# A nanobody on the strand and helix of a response regulator domain

The surface to picture is a strip of hydrophobic side chains along a β-strand, with a helix on one side and loops on the other. It belongs to our target, a response regulatory domain-containing protein from Sporomusa.

Target sequence: MNILLVDDDAGSLLGMKFAIEMMGYTCDDCLSPLEAIEKYFPERHDVAVIDYQMPGLNGFEVLQKMRIKNPALKAIIISGCINIKAETEGQPYILLKKPLGDDFFQALKEIEISSMQAGTTLRENVE

Our binder is a nanobody of 124 residues, numbered sequentially rather than by an antibody scheme.

Starting sequence: QVQLVESGGGLVQAGDSLRLACAASGIQSSGYTIGWFRQAPGKEREYIARITLPWGLPYYADSVKGRYTISRDNAKNTAYLQMNSLKPEDTANYYCAATMFYGIGDTADGWDYWGQGTQVTVSS

A model of the two together, with the target as the first chain:
């Protein structure tokens, strides 16, 4: 599973990238919303992991722009804020609260498993 | 304001099936983790099932695995708990709970919203 990781805090980005790679996933990281939107490539990135609070565009706005390229993009939005206004329109996403723990690893694992089951093995074999 | 209202409880005989519903208002239930709990008389509240976004997997406690199915209907903003092969030991007050944050906990401490409960009584 290949993950696009977006966080404007370099320390958080490095820590999350390490954790994702320790799970055996590949991870491309971005320090800004603009970099993420430019780097996102539907044929490469299976999941987006996006920090909510970033300068310019918040995590939901970044996801919306990525979903122009792939409306079915699966995403995790990460927030330190407890008073986040939940997005009620569009495709669903996972919302995780900071600090990250076992729930982060479980969320990635559930996305991986759900993609195998929801897609059936036939769809996953298309080249 | 978020409100969760359980329905579908009642008195049934052992071996019967029953479907509980958790109607949400003030949220879109598809954006939340929905869990089901039960509390039998004189016992601690027991975490029994959860479901998250449409591509999240359901989780079941061992005590109900294979007999219960959790699902959701986004059009009705409702989560369901289908209970099959009911036993007298399943007699309890059943609660739904919700949080906007993803979680795998089997404890009540991580759940932000609770329903008032619906009674299920299974006679032998």
């Amino acid at each position: 599973m290949n993950i696009l990781l977006v966080d404007d805090d370099a320390g958080s980005l490095l820590g999350m990238k390490f954790a994702i790679e320790m799970m055996g996933y590949t991870c491309d990281d971005c320090l800004s919303p603009l970099e993420a939107i430019e780097k996102y490539f539907p044929e490469r990135h299976d999941v987006a992991v996006i920090d909510y609070q970033m300068p310019g565009l918040n995590g939901f706005e970044v996801l919306q722009k990525m979903r122009i390229k792939n409306p079915a993009l699966k995403a995790i939005i990460i927030s330190g804020c407890i008073n986040i206004k939940a997005e009620t329109e569009g495709q669903p996403y996972i919302l995780l609260k900071k600090p990250l723990g076992d729930d982060f690893f479980q969320a990635l694992k559930e996305i991986e498993i759900s993609s195998m089951q929801a897609g059936t093995t036939l769809r996953e074999n298309v080249e | 304001q978020v409100q969760l209202v359980e329905s579908g409880g009642g008195l049934v005989q052992a071996g019967d099936s029953l479907r509980l519903a958790c109607a949400a208002s003030g949220i879109q239930s598809s954006g939340y983790t929905i869990g089901w709990f039960r509390q039998a008389p004189g016992k601690e509240r027991e975490y029994i099932a959860r479901i998250t976004l449409p591509w999240g997997l359901p989780y079941y406690a061992d005590s109900v695995k294979g007999r219960y199915t959790i699902s959701r209907d986004n059009a009705k903003n409702t989560a369901y708990l289908q209970m099959n092969s009911l036993k007298p030991e399943d007699t309890a007050n059943y609660y739904c709970a919700a949080t906007m944050f993803y979680g795998i906990g089997d404890t009540a401490d991580g759940w932000d919203y609770w329903g008032q409960g619906t009674q299920v009584t299974v006679s032998s």

All structures and binding changes here are a model's predictions, not experimental observations. Each trial applies swaps to the best design so far, the parent, and is compared with it.

## CDR3 along the strand

We begin with R50->N/L57->N/F101->W, which is predicted to bind worse, so the parent stays. In the parent, binder F101 lies against target I82, L95, L96 and K97, L57 rests on the helix at E110 and I113, and R50 grazes Q106. The variant cannot be placed reliably. A bulkier ring or a polar replacement for leucine could be responsible, but we cannot separate the swaps.

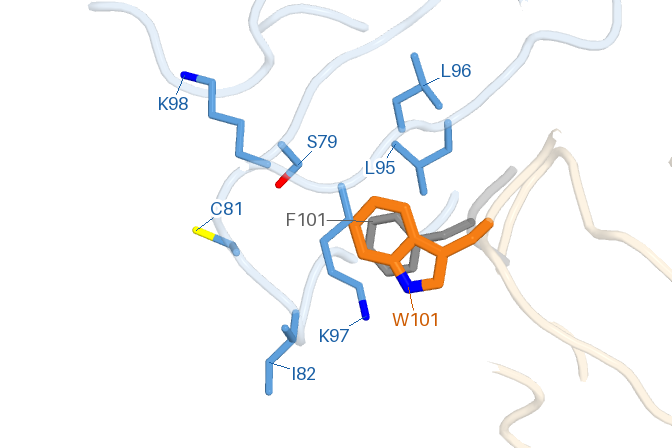
F101->W laid onto the parent's pose near target I82, L95 and K97, with the old side chain gray, the new one orange and target residues blue. In every panel, a dashed line is a polar contact in that particular model; only those that persist from model to model count as bonds in the text.

With S30->Q/F101->N/Y102->H, computed binding goes down, again without a trustworthy pose. Binder S30 only brushes target P92, but Y102 spans strand and helix, touching I94, L96, D103, Q106 and A107. It also hydrogen-bonds to E110 and pairs backbone to backbone with L95. Exchanging neighbouring aromatics for smaller, polar residues plausibly leaves this surface poorly covered.

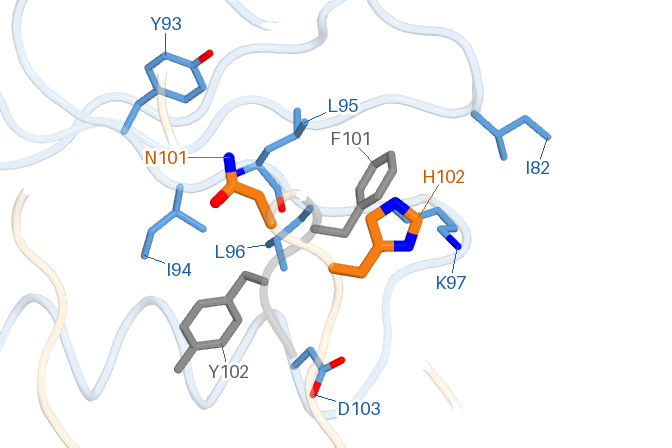
Y102->H/F101->N laid onto the parent's pose, with target I82, I94, L95 and L96.

Y102->N/G103->S also scores below the parent and yields no dependable pose. Binder G103 had little contact with target D103, so the lost tyrosine is the likelier cause: asparagine has neither its ring nor its reach. Serine's part remains untested.

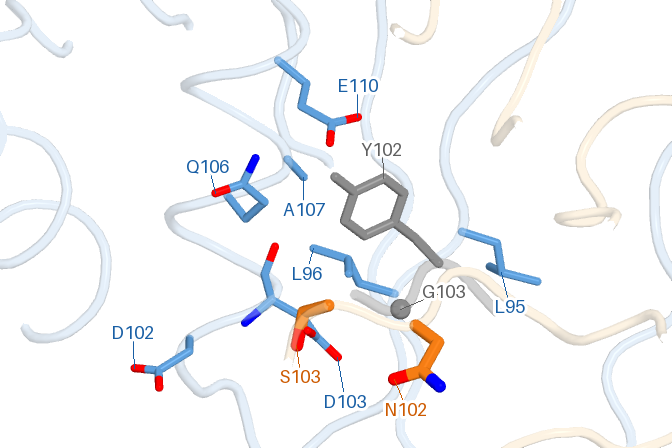
Y102->N/G103->S laid onto the parent's pose, with target L95, L96, D103 and E110.

## CDR2 between strand and helix

P54->A/W55->Y/I104->S is predicted to be advantageous and becomes the parent. Binder Y55 keeps the tryptophan's contacts with target K74 and P92 through I94, loses I111, and adds hydrogen bonds to R67 and the backbone of A75 and P92. A hydroxyl seems well suited to those exposed polar groups.

Binder A54 touches target Y93 as well as P92, while S104 gives up the isoleucine's hold on D103 and Q106. The nanobody also shifts, letting its S29 and S30 hydrogen-bond to the target's G90–Y93 loop. No single swap can take the credit.

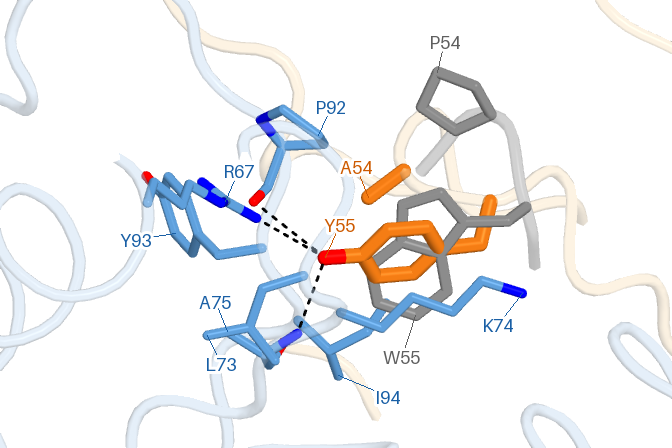
W55->Y/P54->A beside target R67, K74, A75, P92 and Y93.

Computed binding goes up with T52->N/G103->T, and we carry both forward. Binder N52 only skims target I94, where threonine sat firmly, and T103 remains marginal to target D103. The gain may instead come from another shift in pose: binder A54 reaches I94, Y55 reaches I111, and S30 trades backbone bonds with G90 and Q91 for one with Y93. A salt bridge from binder R50 to target E110 disappears.

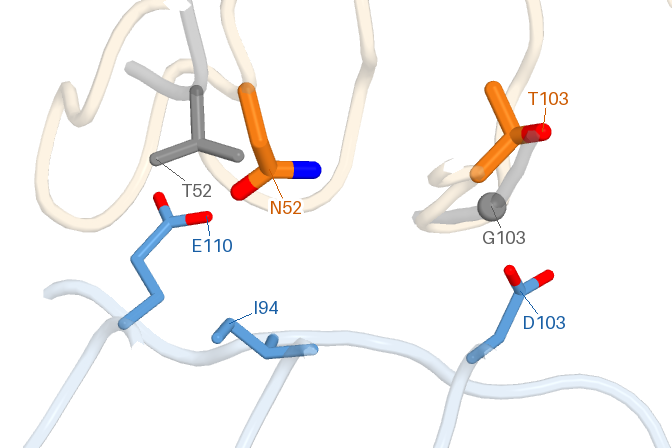
T52->N/G103->T with target I94, D103 and E110.

For L57->I/P58->T, predicted binding is far worse. Binder I57 still touches target E110 but loses the leucine's I113 contact and backbone hydrogen bond, and T58 lets go of V126. Binder A54 slips from I94 to P92, S30 loses its bond to Y93, and the R50 salt bridge returns. The rearrangement extends well beyond the swapped residues.

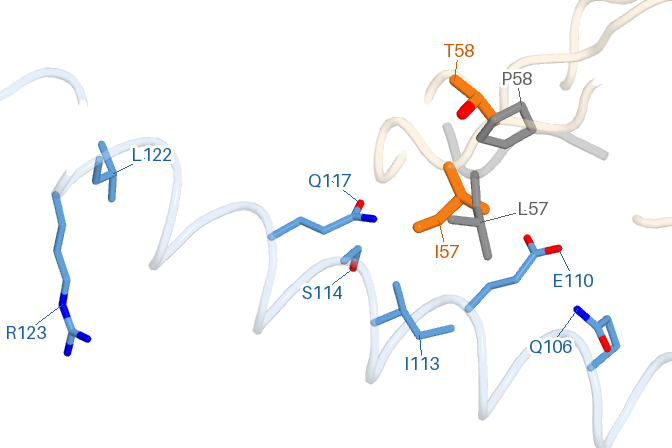
L57->I/P58->T near target E110, I113 and S114.

L57->I alone scores above the parent and replaces it. Despite losing the backbone bond, binder I57 covers target E110, I113 and now S114, while binder Y59 gains a hydrogen bond to Q106. The branched hydrocarbon appears to fit this helix face well, which points to P58->T as the trouble in the previous trial.

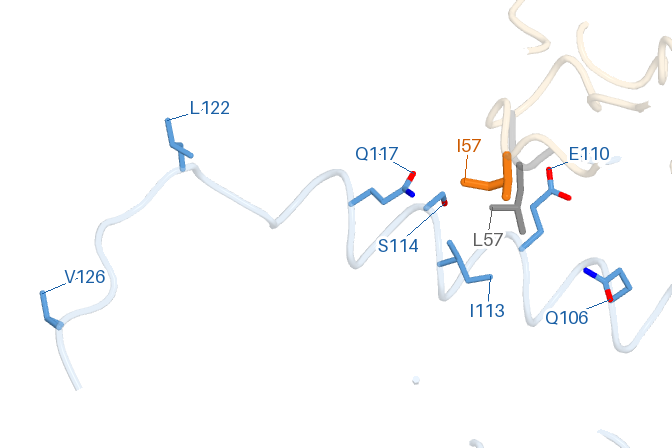
L57->I beside target E110, I113 and S114.

## CDR1 and the margins of the interface

Q28->T/I57->T is predicted to be damaging. Binder Q28 only grazed target A86 and E87, and threonine makes no lasting contact there. T57 regains the backbone bond to E110 but leaves I113 and S114, and binder Y59 loses Q106. Threonine branches like isoleucine but is shorter and polar, so reduced helix coverage is a reasonable explanation.

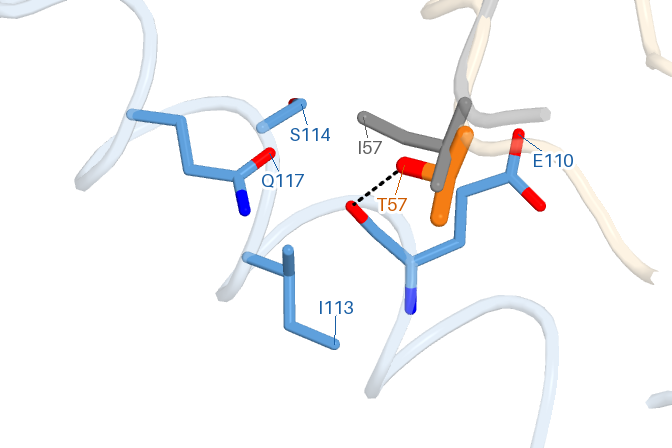
I57->T with target E110, I113, S114 and Q117.

The variant S29->G/T103->H is predicted to bind better, making it the new parent. Binder G29 gives up the serine's hydrogen bond to target Y93, H103 hardly touches target D103, and binder Y59 no longer nestles against Q106. These contacts do not explain the improvement.

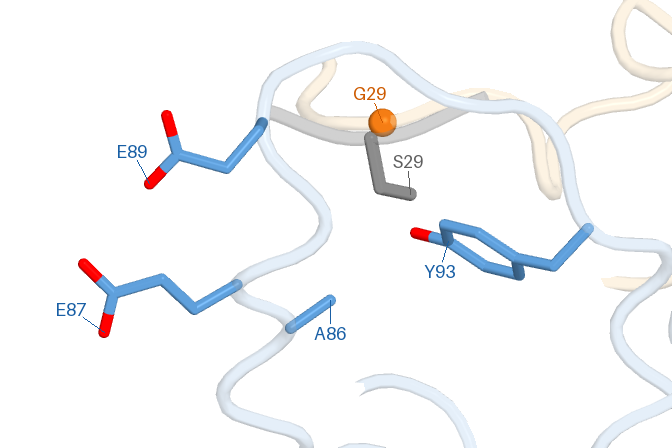
S29->G near target A86, E87, E89 and Y93.

## The CDR2 turn

With P58->T by itself, computed binding goes down sharply. Neither residue holds steadily to the target in this background. Yet binder S30 moves from target P92 and Y93 to Q91, A54 again slips from I94 to P92, and the R50 bridge to E110 reappears. Proline restricts the backbone, so it probably holds CDR2 in a useful shape.

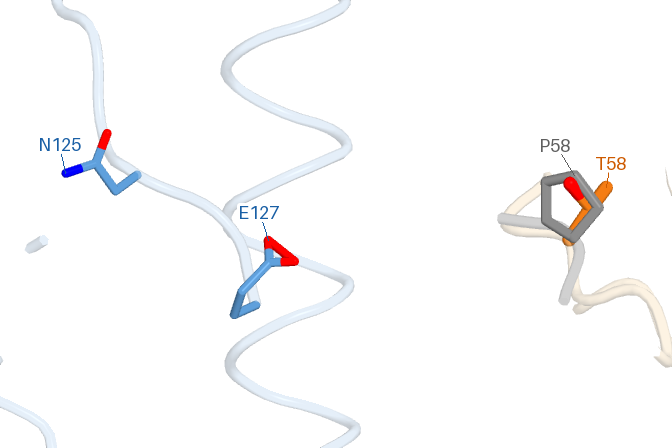
P58->T with target N125 and E127.

A54->Q/P58->H scores far below the parent, and the model cannot settle on a pose. The binder's small A54 had fitted against target Y93 and I94, where glutamine may be too long. Losing the proline, already costly on its own, could also account for the result.

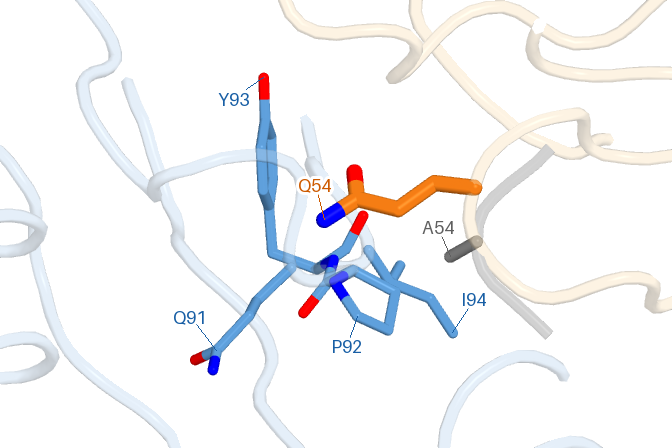
A54->Q laid onto the parent's pose, with target Q91, P92, Y93 and I94.

G56->D is predicted to be severely damaging. Binder G56 merely brushed target E110, and aspartate finds no stable partner. Binder I57 loses I113, while R50 again bridges to E110. The turn may need glycine's backbone freedom, or the new negative charge may sit badly near the glutamate.

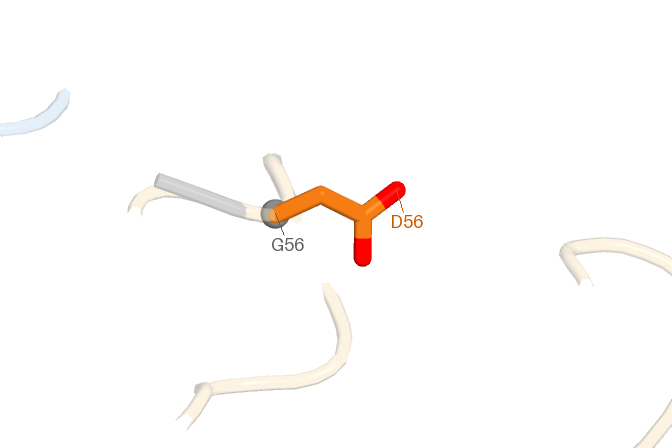
G56->D, with no target residue close enough to be drawn.

## The aromatic contacts and their neighbours

I57->T/M100->L/F101->Y is predicted to bind worse. Binder T57 again loses target I113 and S114. The long, flexible M100 had covered I82, I84 and L95, whereas leucine only skims L95. Binder Y101 hydrogen-bonds to the backbone of C81 but loses I82 and L96. Hydrophobic contact thins at every swapped position, so the blame is hard to assign.

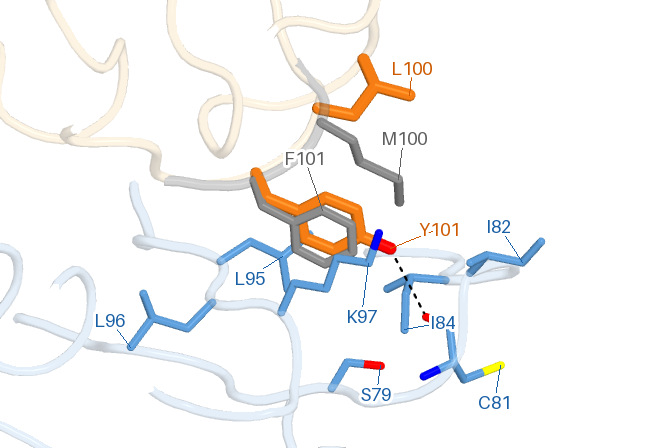
F101->Y/M100->L with target C81, I82, I84, L95 and K97.

Computed binding goes down steeply with A54->F/Y55->F. Binder F55 keeps target I94 and I111 and touches E110, but loses K74, P92, S114 and the bonds to the A75 and P92 backbone. F54 trades Y93 for P92. The pose shifts, breaking binder S30's bond to Y93 and M100's contact with I84. The missing hydroxyl, the added bulk or both could be responsible.

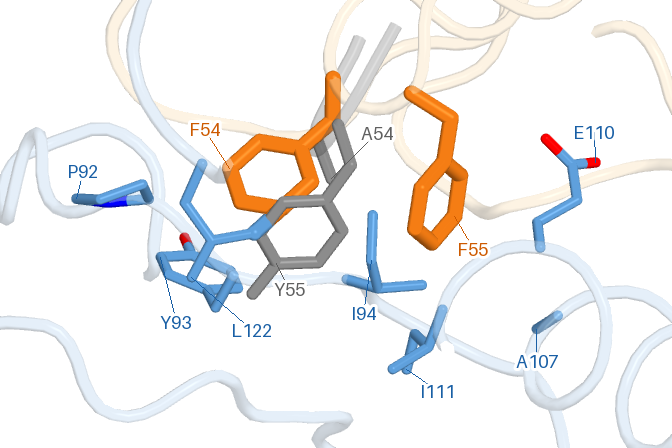
Y55->F/A54->F with target P92, Y93, I94, E110 and I111.

On its own, F101->Y is predicted to be tolerated, scoring about level with the parent, which we keep. The binder's ring stays against target L95, L96 and K97, though it loses I82. This suggests that the earlier triple swap suffered mainly from I57->T, M100->L or their combination.

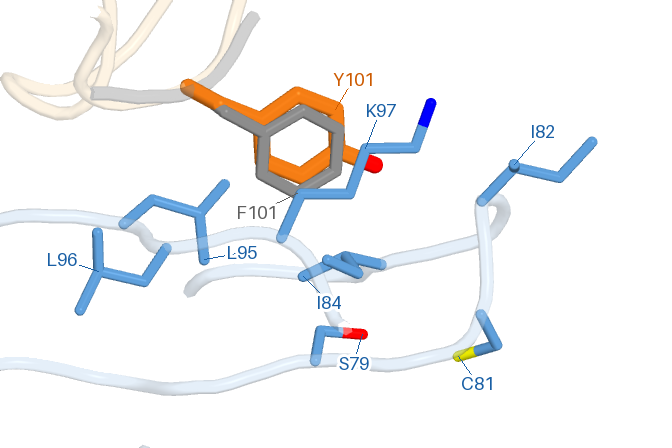
F101->Y with target I82, L95, L96 and K97.

L53->G/I57->T scores below the parent. Binder position 53 has no lasting target contact either way, and T57 once more retreats to E110. Binder M100 also loses target I84 and L95, perhaps because L53 helped support the loops. Every variant carrying T57 is predicted to be worse, although none tests it alone.

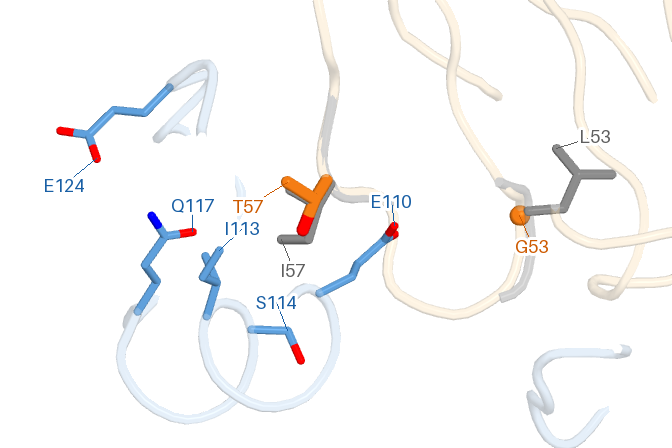
I57->T/L53->G with target E110, I113, S114 and Q117.

## What this surface asks of a binder

The best design carries S29->G/T52->N/P54->A/W55->Y/L57->I/G103->H/I104->S. It has a confidently modelled interface and is predicted to bind far better than the start.

Final sequence: QVQLVESGGGLVQAGDSLRLACAASGIQGSGYTIGWFRQAPGKEREYIARINLAYGIPYYADSVKGRYTISRDNAKNTAYLQMNSLKPEDTANYYCAATMFYHSGDTADGWDYWGQGTQVTVSS

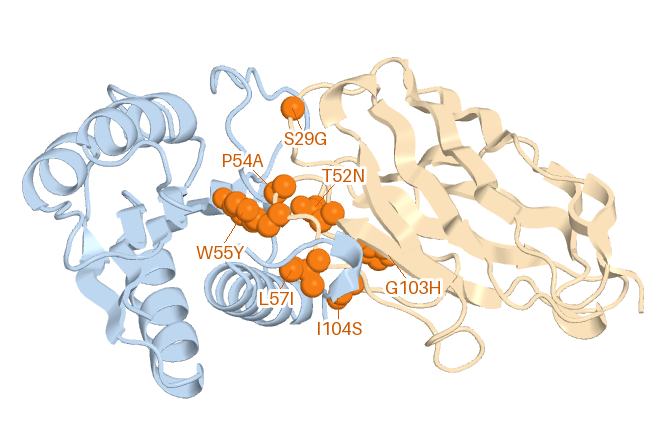
The final complex, with the target pale blue, the binder pale orange and side chains that differ from the start as orange spheres.

Along the target's strand, the predictions favor a hydrophobic CDR3: M100 over target I82, I84 and L95, phenylalanine or tyrosine at 101, and Y102 pairing with L95 while reaching E110. Binder S104 adds hydrogen bonds to target D103.

In CDR2, they favor a small residue at 54 against target Y93 and I94, tyrosine at 55 bonding to the A75 and P92 backbone, and isoleucine at 57 over E110, I113 and S114. At the edges, binder S30 bonds to the Y93 backbone and Y59 to Q106.

The clearest things to avoid are threonine for binder P58 and aspartate for G56, although neither position makes much contact. Combined swaps also argue against polar residues at 57, bulk at 54 and smaller replacements for Y102. Finally, the R50 salt bridge to target E110 accompanies several of the largest predicted losses, so gaining it is no sign of a better design.